# Nanobody substitutions against a Cyanophyceae peptidylprolyl isomerase

The target was a peptidylprolyl isomerase from Cyanophyceae, possibly a single domain of it.

Target sequence: MNYPIPQSPQEIVALRQQPVDEELVAAAIAGLVQLGRAQGQSLEELTAQVLEEDPLLDRQQRRWLSQLVAQAWEIFS

Starting nanobody (VHH) binder, numbered sequentially along the chain: QVQLQESGGGLVQAGGSLRLSCAASGRSFSDFNVGWYRQAPGKERELVATIVGEGITLYADSVRGRFTIARDNAKNTVYLQMNSLNPEDTAVYYCNAQEEGDYDDPGDQYWGQGTQVTVSS

Computed backbone of the complex, before any changes:
């Protein structure tokens, strides 16, 4: 992955100001998962949060994002 | 329906390298999210490296910078290159393939039988 995983909310916001690509989205999601786990959020809460941020996501985008959340959740346990 | 076969494990000294391979038969790996798990004696199995979708790689903190996962769809094989090995990497390593499914229907998983990696000090 070409981007460092953000370790604070401010670093996540900084990533959203870059041009969007899959690796940027993956870094942002990994950061959200890592921070959310540290704050006691559940996998279900984080998945819902990610999918609700953009109601225009199509089915394949929702599948990709939910898989990314789940894998980041498991790998940062 | 899909069978996974790991190879490449063995005994290696600390600081050494190994490359694990996971060959699939029955179906193409291109339809799967793929990953490597490991389980040390007395510990829970943990995911150490995964490819999500077409090419997003994630690594556990304990292996980041030392391990590299790669997929070769033409050979229907997934690799785990393990460098700078230390005794804490000693475990049985398992290949996993997860079908891409819907949010409410995640699809099937497949596991290999595992390959032993032993790192001596």
């Amino acid at each position: 992955m070409n981007y460092p995983i953000p370790q604070s909310p401010q670093e996540i916001v900084a990533l959203r100001q870059q041009p969007v690509d899959e690796e940027l989205v993956a870094a942002a999601i990994a950061g959200l998962v890592q921070l959310g786990r540290a704050q006691g959020q559940s996998l279900e809460e984080l998945t819902a949060q990610v999918l609700e941020e953009d109601p225009l996501l199509d089915r394949q985008q929702r599948r990709w994002l939910s898989q990314l959340v789940a894998q980041a959740w498991e790998i940062f346990s | 329906q899909v069978q996974l076969q790991e190879s490449g494990g063995g005994l290696v000294q600390a600081g050494g390298s190994l490359r694990l391979s996971c060959a699939a038969s029955g179906r193409s790996f291109s339809d799967f999210n793929v990953g490597w798990y490991r389980q040390a004696p007395g510990k829970e199995r943990e995911l150490v490296a995964t490819i999500v979708g077409e090419g997003i790689t994630l690594y556990a903190d304990s292996v980041r910078g030392r391990f590299t996962i790669a997929r070769d769809n033409a050979k229907n094989t997934v690799y785990l290159q393990m460098n700078s090995l230390n005794p804490e990497d000693t475990a049985v390593y398992y290949c996993n393939a997860q079908e891409e499914g819907d949010y409410d229907d995640p699809g099937d998983q497949y596991w290999g039988q595992g390959t032993q990696v032993t790192v001596s000090s």

All structures and binding effects described here were predicted by computation, and none was measured.

## CDR2 position 56 and the CDR1 and CDR3 contacts

Mutant 1 carried I56→F + E100→R + G101→H, with the starting design as the template. Binder I56 had packed against target E22, E23 and A26, while binder E100 and G101 grazed target R63 and Q67. Predicted binding was weaker, and the complex could not be modelled reliably. Replacing an acid with arginine near the target's R63 may have introduced repulsion.

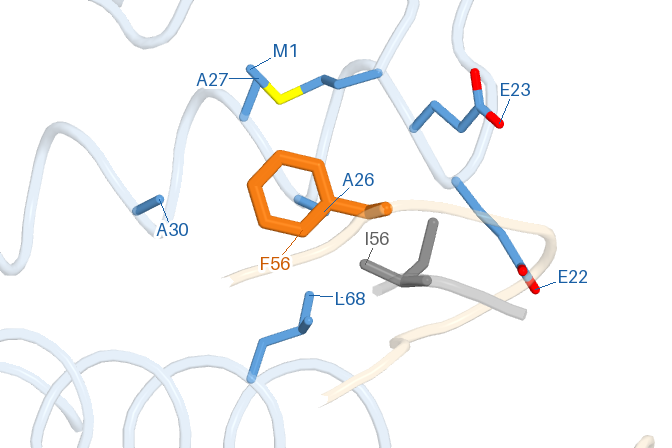
I56→F near target E22, E23 and A26, with the old side chain in gray, the new one in orange and target residues in blue. Dashes in these pictures mark polar contacts in a single prediction; the text counts only contacts that most of the models share.

Mutant 2, I56→V + Y103→D, shortened the side chain facing target E22, E23 and A26 and replaced a tyrosine that lay against target T47 and L51. The pair was expected to hurt. No dependable binding arrangement emerged, so the contacts offered no explanation.

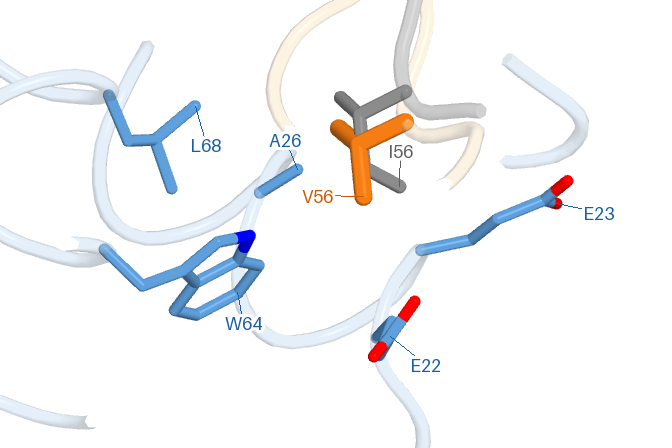
I56→V beside target E22, E23, A26 and L68.

In mutant 3, N33→P + E100→L, the CDR1 asparagine had hydrogen-bonded to target Q67, and the glutamate had lightly touched target R63 and Q67. Predicted binding was reduced and the binder's placement was uncertain. Proline restricts the backbone and could have distorted CDR1, while leucine offered no charge to complement the target's arginine.

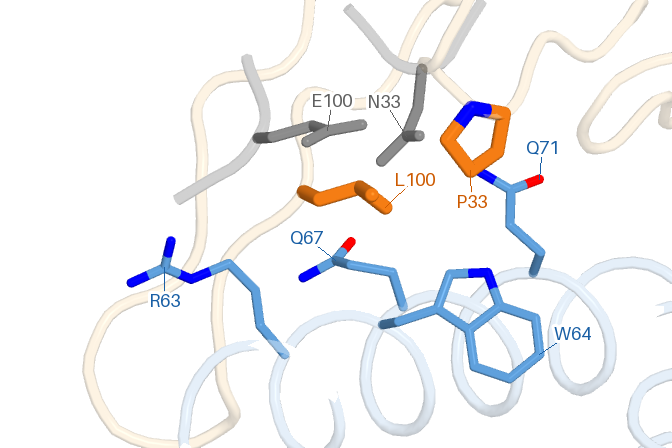
N33→P + E100→L near target R63, W64, Q67 and Q71.

## CDR2 positions 52 to 59 and the CDR3 loop

Mutant 4 combined L58→N + Y59→Q + G101→A. Binder L58 had rested on target Q71, A72 and I75, Y59 had brushed target I75 and F76, and G101 had skimmed target R63 and Q67. Predicted binding was weaker, with no well-defined complex. A polar amide at 58 was plausibly a poor partner for the target's alanine and isoleucine.

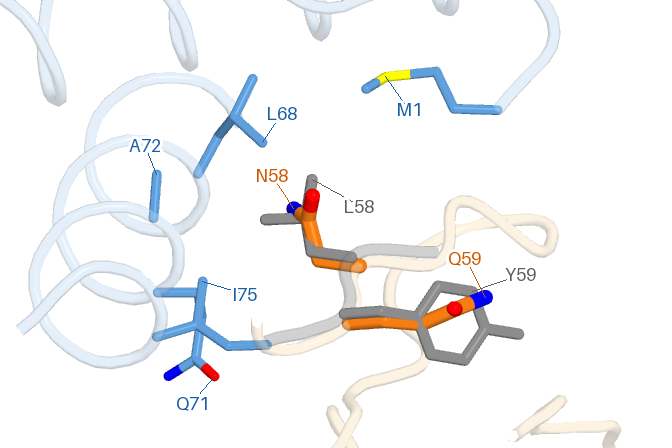
L58→N + Y59→Q laid onto the template's pose, near target Q71, A72 and I75.

Mutant 5, T57→Y + L58→R + G101→H, again replaced the leucine on target Q71, A72 and I75, along with residues that only grazed the target, T57 at its M1 and G101 at its R63 and Q67. The combination was expected to hurt and gave no trustworthy model. Burying a charge against that largely nonpolar patch may have been costly.

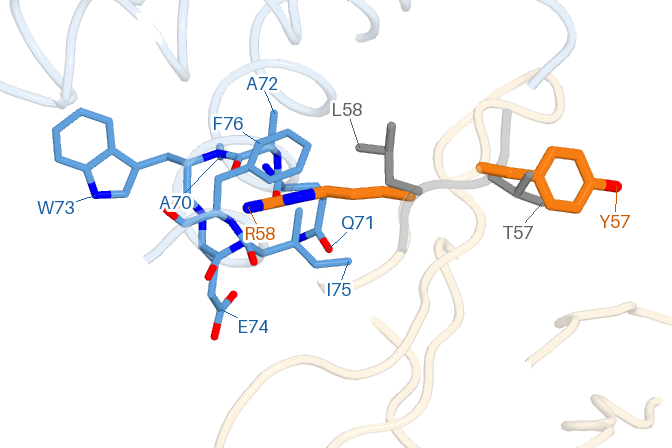
T57→Y + L58→R laid onto the template's pose, near target Q71, A72, I75 and F76.

Mutant 6 carried G53→I + Y59→R + E100→D. The original residues had made only marginal contacts, G53 with target W64, Y59 with target I75 and F76, and E100 with target R63 and Q67. Predicted binding was reduced, and the docking remained unresolved. A branched side chain at 53 may have crowded the target's tryptophan.

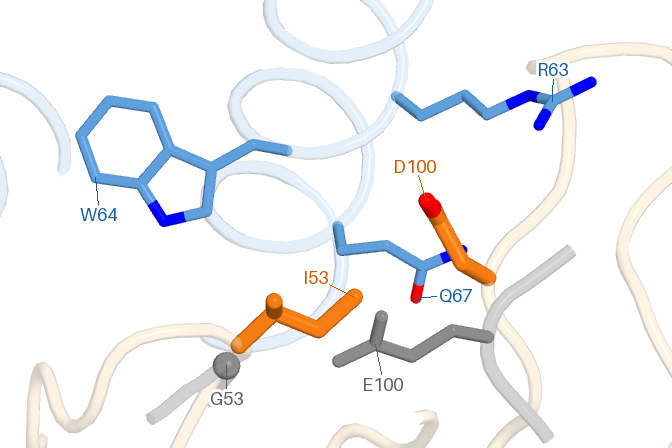
G53→I + E100→D near target R63, W64 and Q67.

Mutant 7, L58→F + D105→I, put an aromatic ring in place of the leucine on target Q71, A72 and I75 and changed an aspartate with no consistent target contact. Predicted binding was weaker. With no reliable structure to inspect, the cause was unclear.

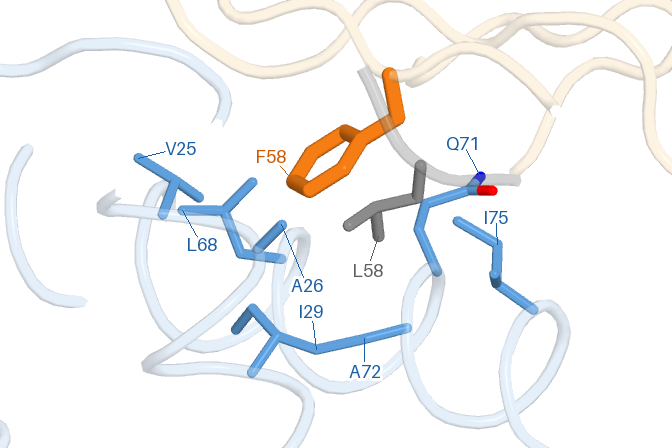
L58→F among target A26, I29, L68, A72 and I75.

In mutant 8, V52→R + G101→Q, the valine had sat against target Q67, L68 and Q71, and the glycine had just reached target R63 and Q67. These substitutions were expected to hurt, and the binder found no convincing position. Arginine was probably too long and polar for a site suited to a compact hydrophobic side chain.

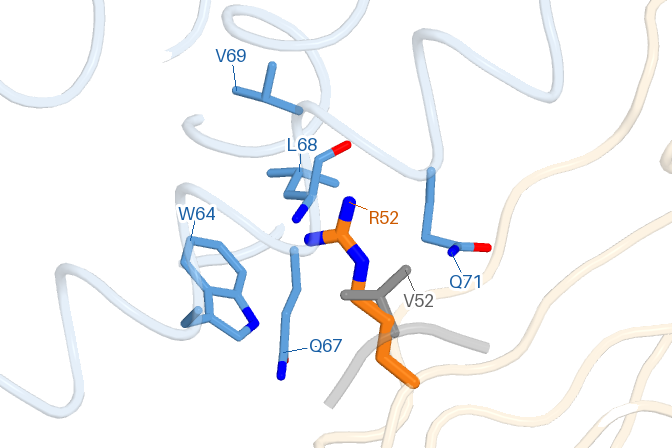
V52→R laid onto the template's pose, near target Q67, L68 and Q71.

Mutant 9 introduced aromatic residues through I56→Y + T57→F + G101→W. Binder I56 had contacted target E22, E23 and A26, whereas T57 lay lightly on target M1 and G101 on target R63 and Q67. Predicted binding was reduced, without a credible model of the complex. The added bulk may have kept the loops from seating against the target's helices.

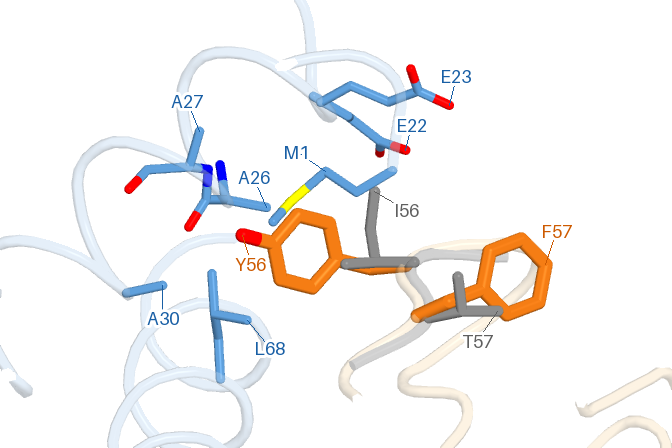
I56→Y + T57→F laid onto the template's pose, near target M1, E22, E23 and A26.

Mutant 10 was I56→T + D102→L + Y103→F. Binder I56 had packed on target E22, E23 and A26, D102 had formed salt bridges with target R59 and R63, and Y103 had leaned on target T47 and L51. Predicted binding was weaker and the orientation uncertain. Leucine could not pair with the arginines, a plausible cost, although the other substitutions may have contributed.

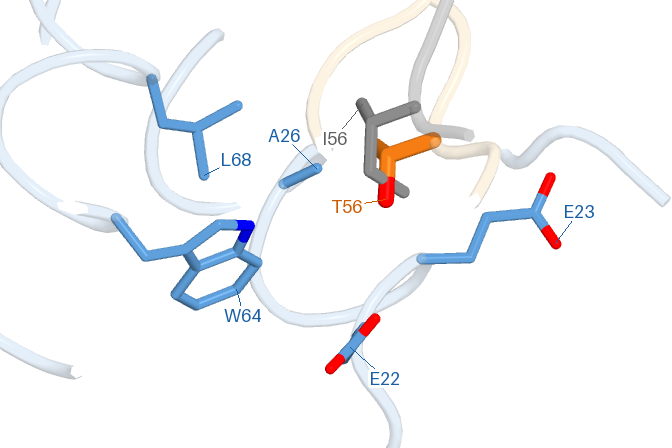
I56→T beside target E22, E23 and A26.

Mutant 11, L58→M + Y103→N, altered the binder's contacts with target Q71, A72 and I75 and with target T47 and L51, respectively. The pair was expected to hurt. Methionine preserved the nonpolar character of position 58, and the model was too uncertain to reveal a cause.

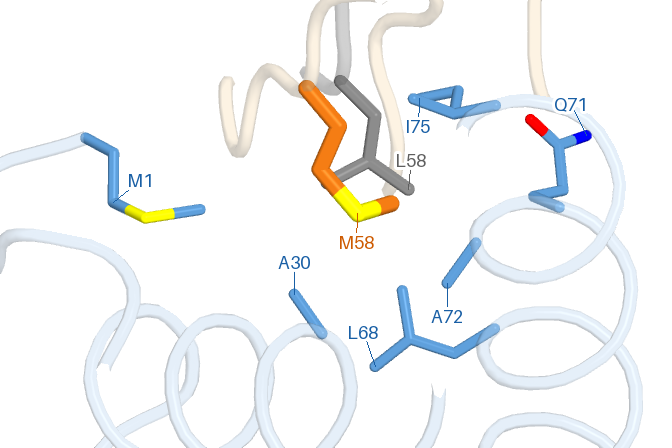
L58→M near target L68, Q71, A72 and I75.

Mutant 12, V52→H + Y59→V, replaced the valine on target Q67, L68 and Q71 and the tyrosine at the edge of target I75 and F76. Predicted binding was reduced, again without a settled arrangement. Like arginine, histidine may have been too large and polar for position 52.

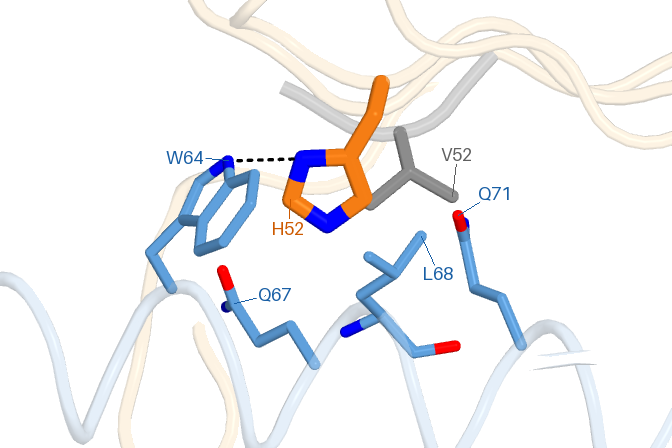
V52→H near target W64, Q67, L68 and Q71.

## The target's helical face

Mutant 13 carried L58→F + Q98→K. The leucine had packed on target Q71, A72 and I75, and the glutamine had no persistent target contact. Predicted binding was stronger, and this mutant became the template. Binder F58 reached target A26, I29, L68, A72, I75 and F76, while K98 lightly touched target Q71 and E74. Binder I56 gained target V25 and L68 and left target E23. The ring appeared to fill a hydrophobic groove between helices, and the lysine may have complemented the target's E74. Since L58→F had fared worse in mutant 7, its effect seemed to depend on the accompanying substitution.

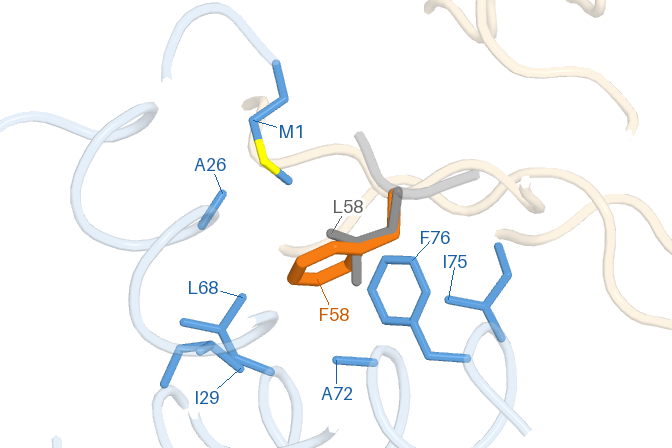
L58→F among target A26, I29, L68, A72, I75 and F76.

Mutant 14 added E54→G + I56→V to that template, in which E54 grazed target E22 and I56 lay against target E22, V25, A26, W64 and L68. Predicted binding was improved, and both substitutions were carried forward. Binder G54 still grazed target E22, and V56 packed on target V25, A26 and L68. New hydrogen bonds joined the binder's G53 backbone to target W64 and its E100 to the backbone of that tryptophan. Smaller residues may have let CDR2 settle closer, with one less acid near the target's E22. The valine could not be credited alone, having also appeared in mutant 2.

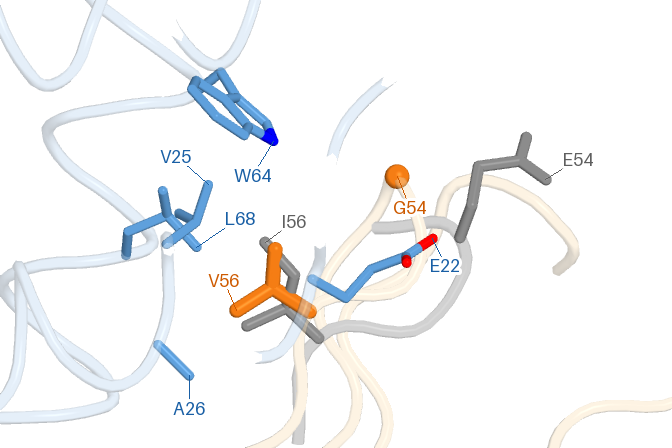
E54→G + I56→V near target E22, V25, A26, W64 and L68.

## The target's arginine pair and the CDR2 face

Mutant 15 carried N33→I + Y103→D + D105→I. In the template, N33 hydrogen-bonded to target Q67, and neither Y103 nor D105 held a steady target contact. The set was expected to help, and it became the new template. Binder I33 packed against target Q67 and Q71, D103 formed salt bridges with target R59 and R63, and I105 remained without a regular partner. Binder D102 lost its bridge to target R63, and E100 lost its hydrogen bond to target W64. Charge pairing at 103 and nonpolar packing at 33 probably outweighed those losses. Y103→D and D105→I had each appeared in lower-ranked mutants of the starting design, so any benefit seemed to depend on context.

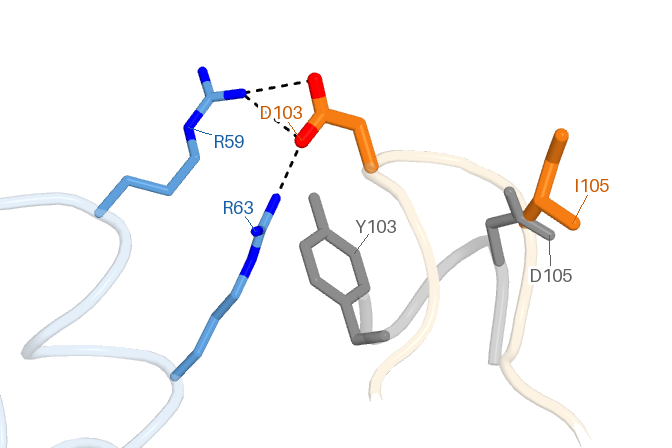
Y103→D + D105→I near target R59 and R63, with the previous binder laid onto the new pose.

Mutant 16 was F58→I + Y59→E + D103→K. Binder F58 had filled the groove from target A26 and I29 to I75 and F76, Y59 had brushed target I75 and F76, and D103 had paired with target R59 and R63. Predicted binding was weaker. The binder shifted, leaving I58 on target I5, I75 and F76 and E59 just touching target I75, while K103 made a backbone hydrogen bond to target R63. Binder V56 lost target V25 and L68, and E100 lost a salt bridge to target R63. Poorer filling of the groove and a positive charge facing the arginines were both likely causes.

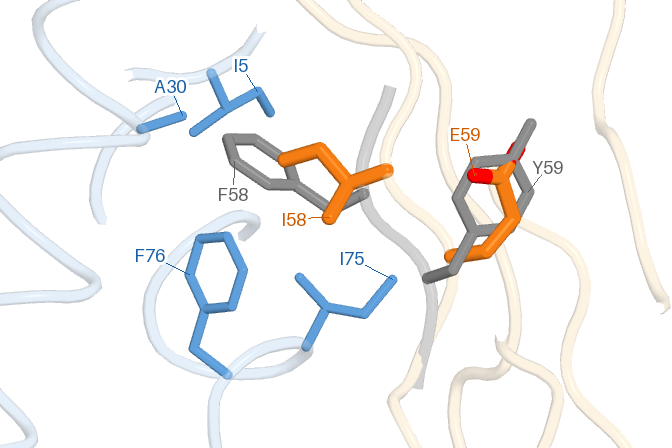
F58→I + Y59→E near target I5, I75 and F76, with the previous binder laid onto the new pose.

Mutant 17, G53→D + G101→E, replaced a glycine whose backbone hydrogen-bonded to target W64 and another that skimmed target R63. Predicted binding was reduced. Binder D53 kept the backbone bond, but E101 found no stable partner. Binder F58 gained target M1 and A30 while losing target I29, V56 lost target V25, and D103 lost its bridge to target R63. Adding side chains at these glycines may have nudged both loops out of place.

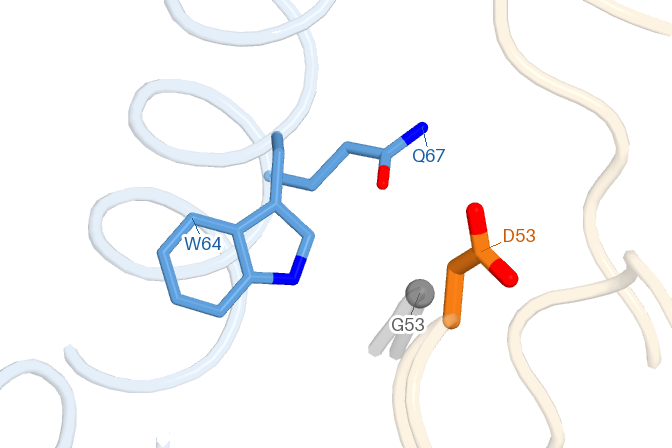
G53→D beside target W64 and Q67.

Mutant 18, F58→L + Y59→W, restored the original leucine in place of the ring spanning target A26, I29, L68, Q71, A72, I75 and F76, and enlarged the tyrosine bordering target I75 and F76. Predicted binding was much weaker. Binder L58 packed only on target M1 and A72, and W59 grazed target M1, I75 and F76. Binder V52 lost target L68 and V56 lost target V25 and L68, although K98 gained a salt bridge to target E74. Leucine probably left the groove underfilled, but the tryptophan may also have disturbed CDR2.

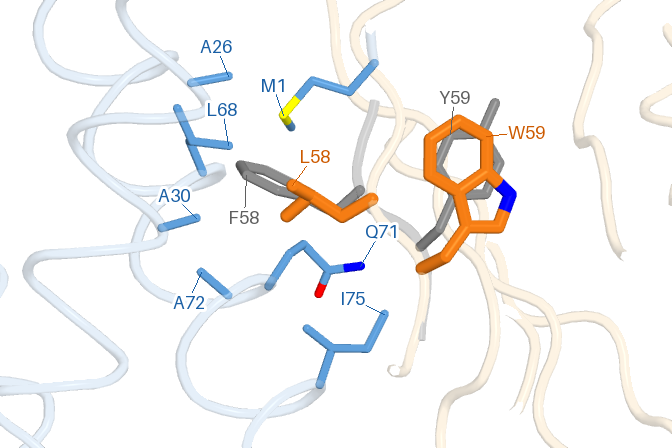
F58→L + Y59→W near target M1, A26, L68, A72 and I75.

## The interface as a whole

Mutant 15 was the best design overall, carrying N33→I + E54→G + I56→V + L58→F + Q98→K + Y103→D + D105→I. Its predicted binding was much stronger than that of the starting design, with moderate confidence in the modelled interface.

Final sequence: QVQLQESGGGLVQAGGSLRLSCAASGRSFSDFIVGWYRQAPGKERELVATIVGGGVTFYADSVRGRFTIARDNAKNTVYLQMNSLNPEDTAVYYCNAKEEGDDDIPGDQYWGQGTQVTVSS

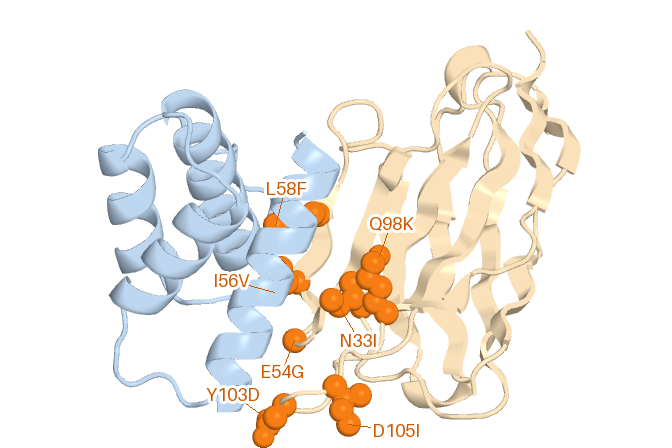
The whole final complex, with the target in pale blue, the binder in pale orange and side chains that differ from the start as orange spheres.

The predictions favored a hydrophobic CDR2 face against the target's helices. Phenylalanine at binder position 58 occupied the groove lined by target A26, I29, L68, A72, I75 and F76, flanked by compact valines at 52 and 56. Glycine suited 53, whose backbone bonded to target W64, and 54, near target E22. Binder I33 covered target Q67 and Q71, T50 hydrogen-bonded to target Q71, and framework Y37 and L47 held target E74 and, for the leucine, I75. In CDR3, acids at 100 and 103 were favored, both pairing with target R63 and the latter also with target R59.

Because every mutant combined substitutions, these preferences were inferences, and several held only in certain combinations. The predictions argued against polar or smaller residues at binder position 58, bulky ones at 52 or 56, and positive charge facing the target's arginines. They also favored leaving binder G53, Y59 and G101 alone, since every mutant that changed one of them had weaker predicted binding.